# Tuning a nanobody against TsaE

The target is TsaE, a tRNA threonylcarbamoyladenosine biosynthesis protein from Bacteroidota, and the binder is a 115-residue nanobody.

Target sequence: MITIELQTIAAIEDVARQIISATKGKNIICFYGTMGAGKTTLIRAICKVLGVADVVTSPTFALVNEYTSANGTPIYHFDFYRIKRINEVYDFGYEEYFYNPDALCLVEWPELIEQILPIDGVTNIHINVNTDGSRTLQISA

Starting nanobody: EVQLVESGGGLVQTGDSLRLSCAASGSDIDLREMAWFRQAPGKQRELVARVLPGGYTDYADFAKVRFTISRDTAKQTVYLQMSSLRPEDTAVYYCAVAQGGEGYWGQGTQVTVSS

Modelled complex:
């Protein structure tokens, strides 16, 4: 369990670097937090630190957007907010992403697909919004 | 609520076969990844075999020929059939399931392979 404080948005890239270091060797990062907690903003910062040139946005029609880091690592950004049935995830073929050790999966709304998350290789990040608007991130693997 | 109970371990000789069982409760084994891991003294826990939702299986290189993972939905039990056992297979074998973004583990069953 690692705790990181994000006092202002200005520190978000430093927080992203800490997350990348803390999750080395793990291929899936699950982001838990309420709507508006900053999940996509944090994911965007992580991708920026990893050298993704594209504008990172949450997927709209597909379950996943695909990017490449500066080092050539595949990065898959998932948002499960809109799934209605878990079979959509099976039909999608999620296992080619989640069981790819050479890729990084960044997952929003993992609570909607908990039953298909792997036993290992998963880091969980809980983003808590404090009363002053800062965030506390709890990182566990 | 998730409980995993391994059984079937023991002392065997090189070349023997052994079947490990993992009785699961509080989780539907058809809908989740179920896996066997092992940990030898002084070594890191390593994957032996897994079965995914939808029935796909995956094995560590050392296990691909000699070990088979299977499940019995009616008994909610996962098996690891081990054949041609070697002293290097000596370890505590753990059953595991993923639930709630977390891995849940049994207490393990000891397998000891004498030369």
């Amino acid at each position: 369990m690692i705790t990181i404080e994000l006092q202002t948005i200005a520190a978000i890239e430093d927080v992203a670097r800490q997350i990348i270091s803390a999750t080395k060797g793990k291929n899936i990062i699950c982001f838990y937090g309420t709507m508006g907690a900053g999940k996509t903003t944090l994911i965007r910062a992580i991708c920026k630190v990893l050298g993704v040139a594209d504008v990172v946005t949450s997927p709209t029609f597909a379950l996943v957007n695909e990017y490449t880091s500066a080092n050539g690592t595949p990065i898959y950004h998932f948002d499960f907010y809109r799934i209605k049935r878990i079979n959509e995830v099976y039909d999608f073929g999620y296992e080619e992403y989640f069981y790819n050790p050479d890729a990084l999966c960044l997952v929003e709304w993992p609570e909607l697909i908990e039953q298909i998350l792997p036993i290992d290789g998963v880091t969980n990040i809980h983003i808590n919004v404090n009363t002053d608007g800062s965030r506390t991130l709890q990182i566990s693997a | 609520e998730v409980q995993l109970v391994e059984s079937g371990g023991g002392l065997v000789q090189t070349g023997d076969s052994l079947r490990l069982s993992c009785a699961a409760s509080g989780s539907d084994i058809d809908l989740r990844e179920m896996a066997w891991f092992r940990q030898a003294p002084g070594k890191q826990r390593e994957l032996v075999a897994r079965v995914l939702p939808g029935g796909y299986t995956d094995y560590a290189d050392f296990a691909k020929v000699r070990f088979t993972i299977s499940r019995d939905t009616a008994k909610q039990t996962v098996y690891l059939q081990m054949s041609s056992l070697r002293p290097e297979d000596t370890a505590v074998y753990y059953c595991a399931v993923a639930q709630g973004g977390e891995g849940y583990w049994g207490q393990g069953t000891q397998v000891t392979v004498s030369s």

Numbering runs sequentially along each chain and follows no antibody scheme. All structures and binding outcomes here are computed rather than measured, so they may be mistaken.

The starting design sits across a loop and nearby helices of the target. Binder residues F37, A96, A98 and W105 gather around the target's loop residue I119, while E33 hydrogen-bonds to the I119 backbone and to target Y99. In CDR2, R50 and L52 lie against Y99, and P53 meets target Y90 and I116. R32 in CDR1 rests on target Q115, and the backbone of G101 in CDR3 hydrogen-bonds to target N124.

Each trial is compared with the baseline, the best design up to that point.

## Trial 1: M34V

The CDR1 swap M34V ranks better and becomes the baseline. Both methionine and valine only graze target I119, so the benefit is probably indirect, perhaps through how the compact, branched valine seats the loops. Binder G103 gains a backbone-to-backbone hydrogen bond with I119 and L52 reaches target E95, while G101 loses its bond to N124.

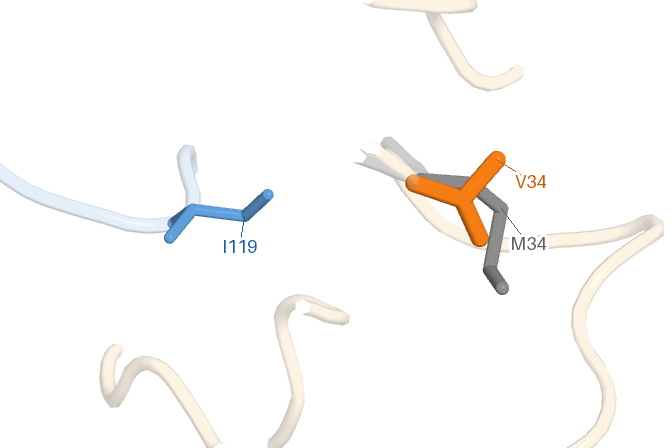
M34V beside target I119, with the old side chain in gray, the new one in orange and target residues in blue. Only one of the repeated predictions is pictured each time, with dashes for its possible hydrogen bonds; the text counts only contacts that most of the models share.

## Trial 2: R32H

R32H, in CDR1, is predicted to be severely damaging and is dropped. Arginine lies against target Q115, but with histidine the nanobody cannot be placed reliably on the target. A shorter, mostly uncharged ring may be unable to replace arginine's reach and positive charge.

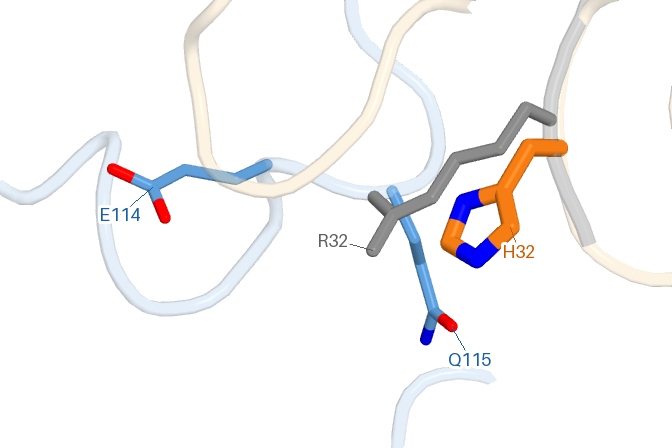
R32H with target E114 and Q115.

## Trial 3: V34Y and E102T

Together, V34Y in CDR1 and E102T in CDR3 rank worse, and neither is kept. Both positions stay marginal: 34 near target I119, and 102 shifting from I119 and N124 to P118 and I119.

Binder R50 gains a salt bridge to target D120, but G103 loses its bond to I119, P53 leaves I116, and A98 leaves P118. The bulky tyrosine may displace the loops, though its effect cannot be separated from the threonine's.

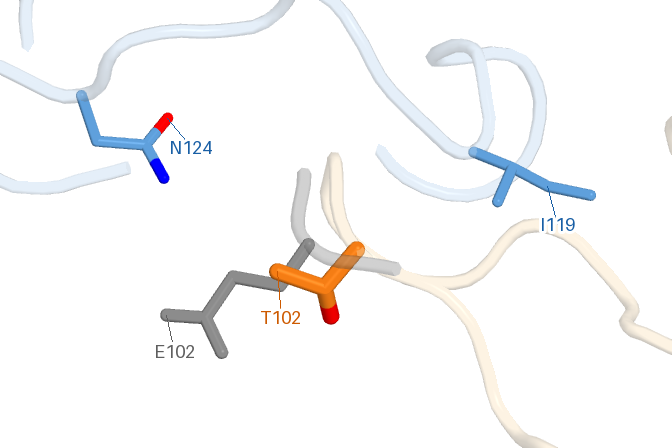
E102T with target I119 and N124.

## Trial 4: L52I

L52I in CDR2 is predicted to be advantageous and joins the baseline. Leucine touches target E95 and Y99, whereas isoleucine keeps only Y99. Next door, the backbone of binder P53 gains a hydrogen bond to target Y94, and binder Y56 settles against E95. Branching closer to the backbone may adjust the loop while preserving a hydrophobic surface for the Y99 ring.

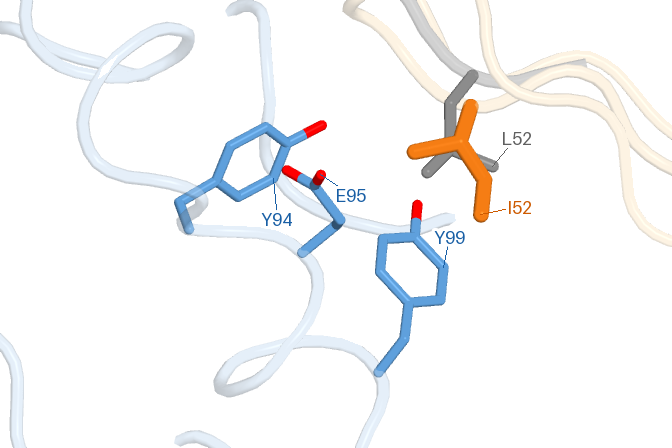
L52I with target Y94, E95 and Y99.

## Trial 5: R32H and Q99H

Pairing R32H in CDR1 with Q99H in CDR3 ranks far worse, so the baseline stands. In that baseline, R32 forms a salt bridge with target E114 as well as touching Q115, while binder Q99 only skims E114. The variant has no dependable binding position. Given trial 2, losing the arginine could explain this by itself.

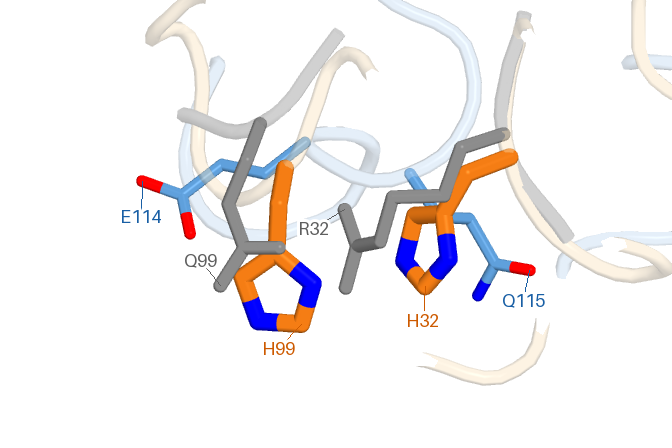
R32H and Q99H with target E114 and Q115.

## Trial 6: R32H

On the current baseline, R32H alone again ranks far worse and is discarded. The arginine's hold on target E114 and Q115 gives way to an uncertain placement of the whole nanobody. Q99H is therefore not needed to produce the drop seen in trial 5.

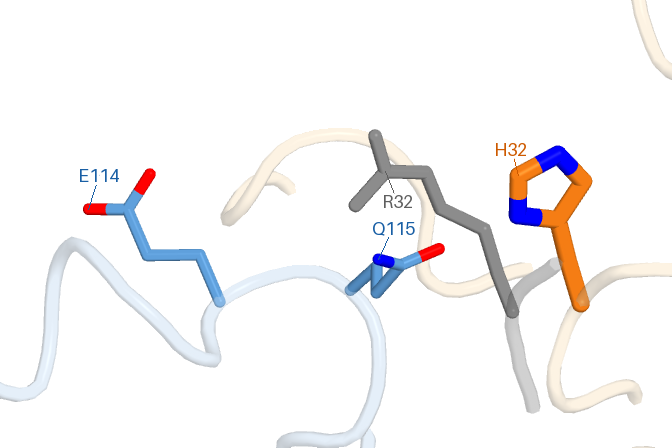
R32H beside target E114 and Q115.

## Trial 7: R50Q

The CDR2 swap R50Q is predicted to be very damaging and is not kept. Arginine lies against target Y99, and with glutamine no trustworthy arrangement emerges. Arginine's long chain and flat, charged tip suit an aromatic ring, which may be what the shorter, neutral glutamine lacks.

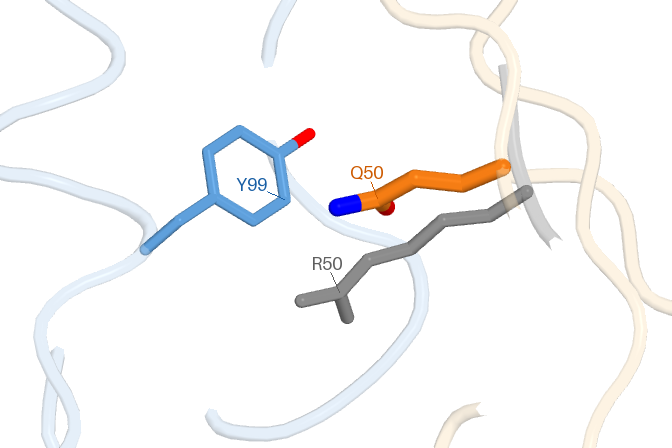
R50Q with target Y99.

## Trial 8: V97I

V97I in CDR3 is predicted to be tolerated, ranking about the same, and the baseline keeps valine. Either side chain makes only glancing contact with target I119, so the extra carbon appears to add nothing useful.

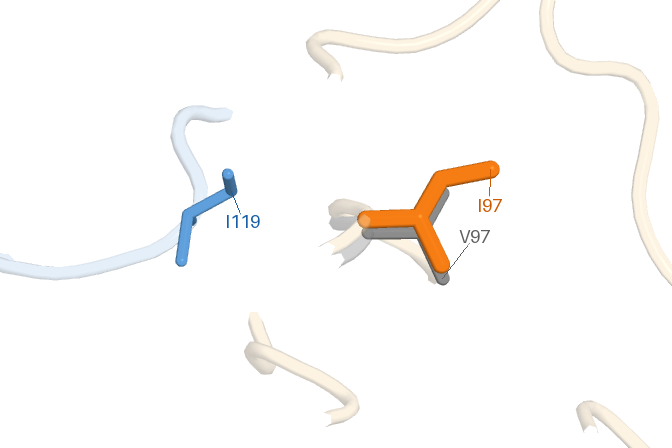
V97I with target I119.

## Trial 9: P53W and Y56H

The CDR2 swaps P53W and Y56H rank far worse and are set aside. Proline touches target I116 and bonds through its backbone to Y94. Tryptophan loses that bond but spreads across I86, N87, Y90, Q115 and I116. Histidine gives up the tyrosine's contact with target E95 and finds no steady partner.

Elsewhere, binder I52 reaches E95 and G101 bonds to N124, but R32 loses E114 and Q115, and G100 loses a backbone hydrogen bond to E114. The pair seems to trade well-placed polar contacts for bulk.

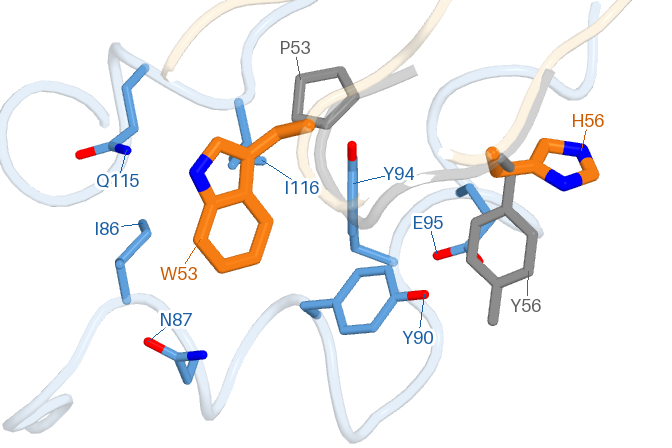
P53W and Y56H with target I86, N87, Y90, Y94, E95, Q115 and I116.

## Trial 10: G101K

With G101K in CDR3, the design ranks far worse, and glycine stays. Glycine lies lightly along target L117, P118, V122 and N124. Lysine reaches out to target Y32 and hydrogen-bonds to target H126, while binder R50 gains a salt bridge to D120.

However, binder R32 loses its salt bridge to E114, and P53 loses both Y94 and I116. Accommodating the long side chain probably shifts the nanobody away from these partners.

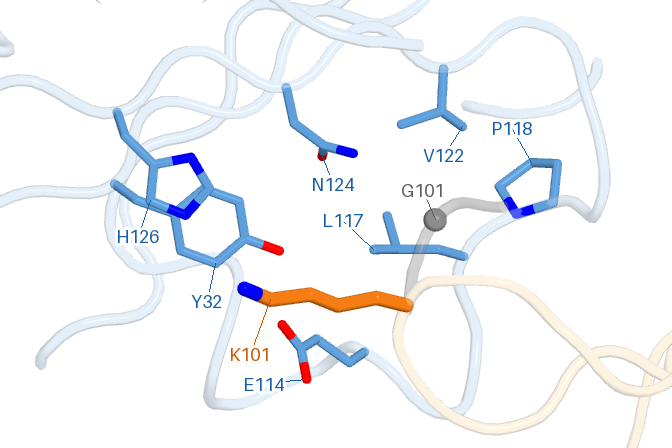
G101K with target Y32, E114, L117, P118, V122, N124 and H126.

## Trial 11: L31T and Y56S

L31T in CDR1 and Y56S in CDR2 together rank better, and both enter the baseline. Threonine, like leucine, only brushes target Y90 and Q115. Serine barely reaches target E95, which the tyrosine lay against. Small polar residues may suit these peripheral positions, but the contacts do not explain the gain, and neither swap can be credited alone.

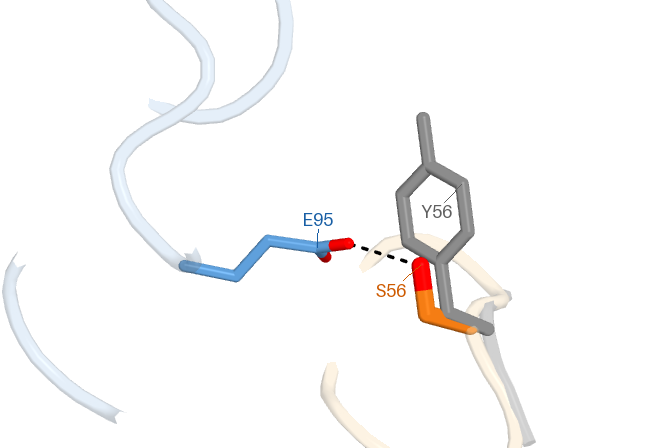
Y56S with target E95.

## Trial 12: Q99H

By itself, the CDR3 swap Q99H is predicted to be tolerated, with essentially no change in rank, and is not carried forward. Histidine skims target E114 just as glutamine does. Binder G101 regains its backbone bond to N124, to no evident benefit. This further points to R32H as the source of the drop in trial 5.

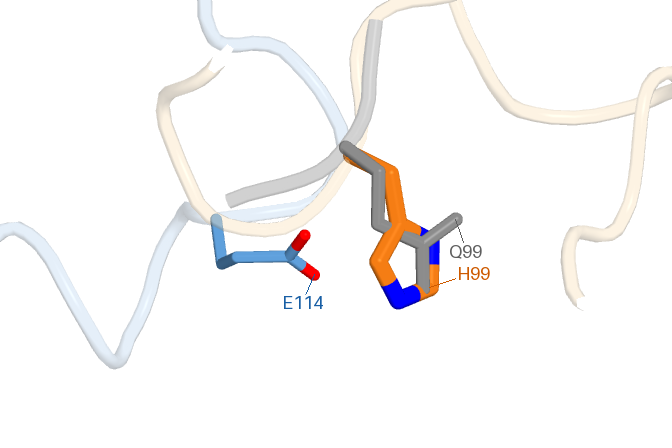
Q99H with target E114.

## Trial 13: R32S

R32S in CDR1 ranks far worse and is rejected. Serine cannot make arginine's salt bridge to target E114 and keeps only faint contact with Q115. Binder A98 also slips off P118, and a gained bond from G101 to N124 does not compensate. As with histidine, polarity seems insufficient without reach and charge.

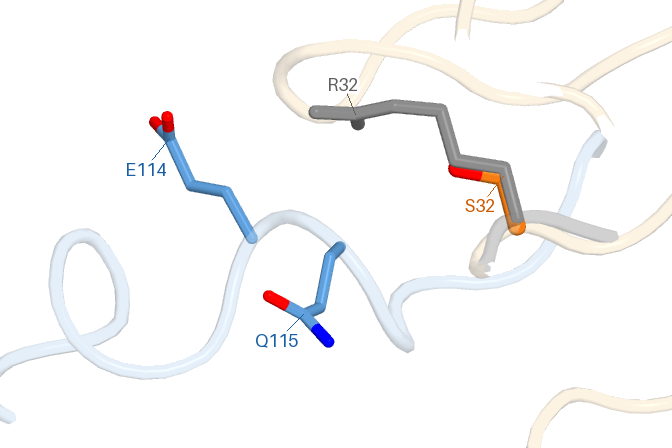
R32S with target E114 and Q115.

## Trial 14: P53W

Tried alone, P53W in CDR2 is predicted to be strongly damaging, so proline remains. Tryptophan retains the backbone bond to target Y94 and the contact with I116, and adds packing against I86, Y90 and Y94, while binder A98 loses P118.

These contacts do not readily explain so large a drop. Proline's rigidity may shape the loop, or the large ring may strain the fit. Either would also be consistent with trial 9.

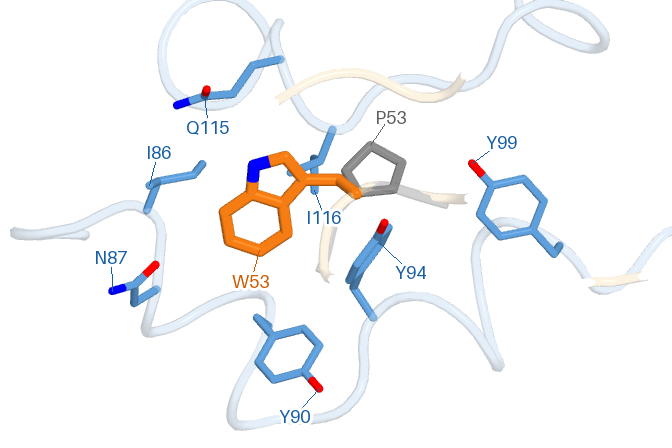
P53W with target I86, N87, Y90, Y94, Y99, Q115 and I116.

## Trial 15: R50W and I52K

Combining R50W and I52K in CDR2 ranks far worse, and neither is adopted. Both original residues lie against target Y99, and the variant has no reliable placement. Tryptophan may fit poorly, or lysine may bring charge where a hydrophobic surface is needed. The trial cannot distinguish these possibilities.

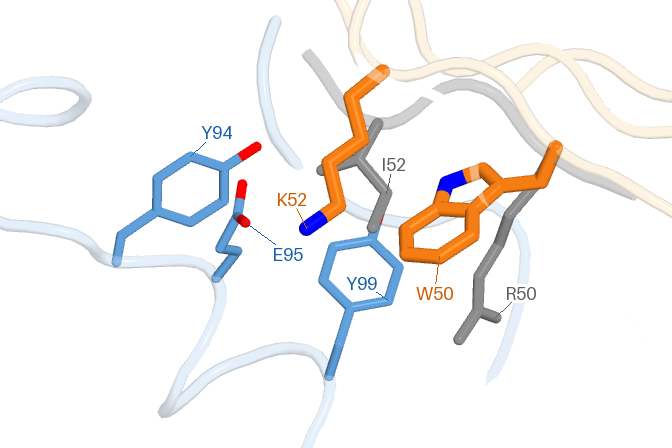
I52K and R50W with target Y94, E95 and Y99, the variant laid onto the earlier design's pose.

## Trial 16: R32M

The CDR1 swap R32M is predicted to be highly damaging and is left out. Arginine engages target E114 and Q115, whereas the methionine variant cannot be positioned with any certainty. Methionine is long and flexible but neutral. Alongside histidine and serine, it suggests that arginine's charged tip matters.

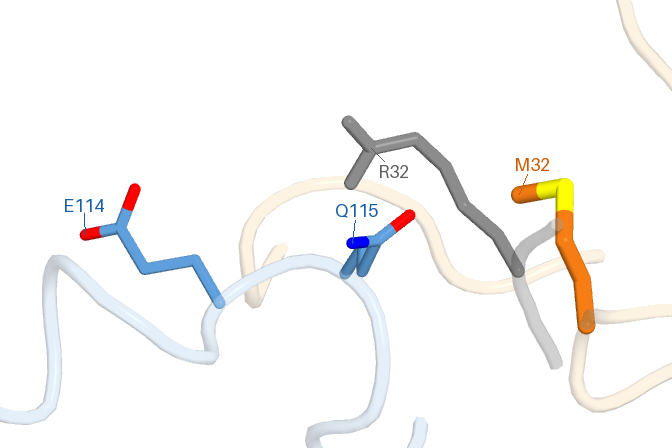
R32M with target E114 and Q115.

## The resulting design

The best design is the baseline from trial 11, carrying L31T, M34V, L52I and Y56S. It ranks far better than the start, and its interface is predicted with confidence.

Final nanobody: EVQLVESGGGLVQTGDSLRLSCAASGSDIDTREVAWFRQAPGKQRELVARVIPGGSTDYADFAKVRFTISRDTAKQTVYLQMSSLRPEDTAVYYCAVAQGGEGYWGQGTQVTVSS

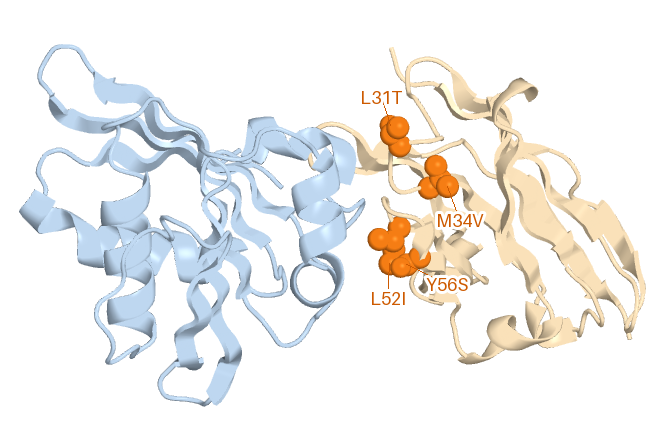
The final complex, with the target in pale blue, the binder in pale orange and side chains that differ from the start as orange spheres.

## What this target wants

The predictions favor a long, positively charged residue facing target E114 and Q115. Binder R32 fills that role, with the G100 backbone also bonding to E114. Histidine, serine and methionine are all poor substitutes.

At target Y99, they favor arginine at binder position 50 and isoleucine at 52, with proline at 53 meeting I116 and bonding to Y94. Binder E33 links Y99 to the I119 backbone. Nonpolar A96, A98 and W105 surround I119, and the G103 backbone bonds to it, although these residues and E33 are never swapped.

Away from the main contacts, the predictions favor compact side chains: valine at binder position 34, glycine at 101, and threonine and serine as a pair at 31 and 56. They argue against replacing either arginine, or adding tryptophan at 53 or lysine at 101. At this site, a larger side chain can touch more of the target and still rank far worse.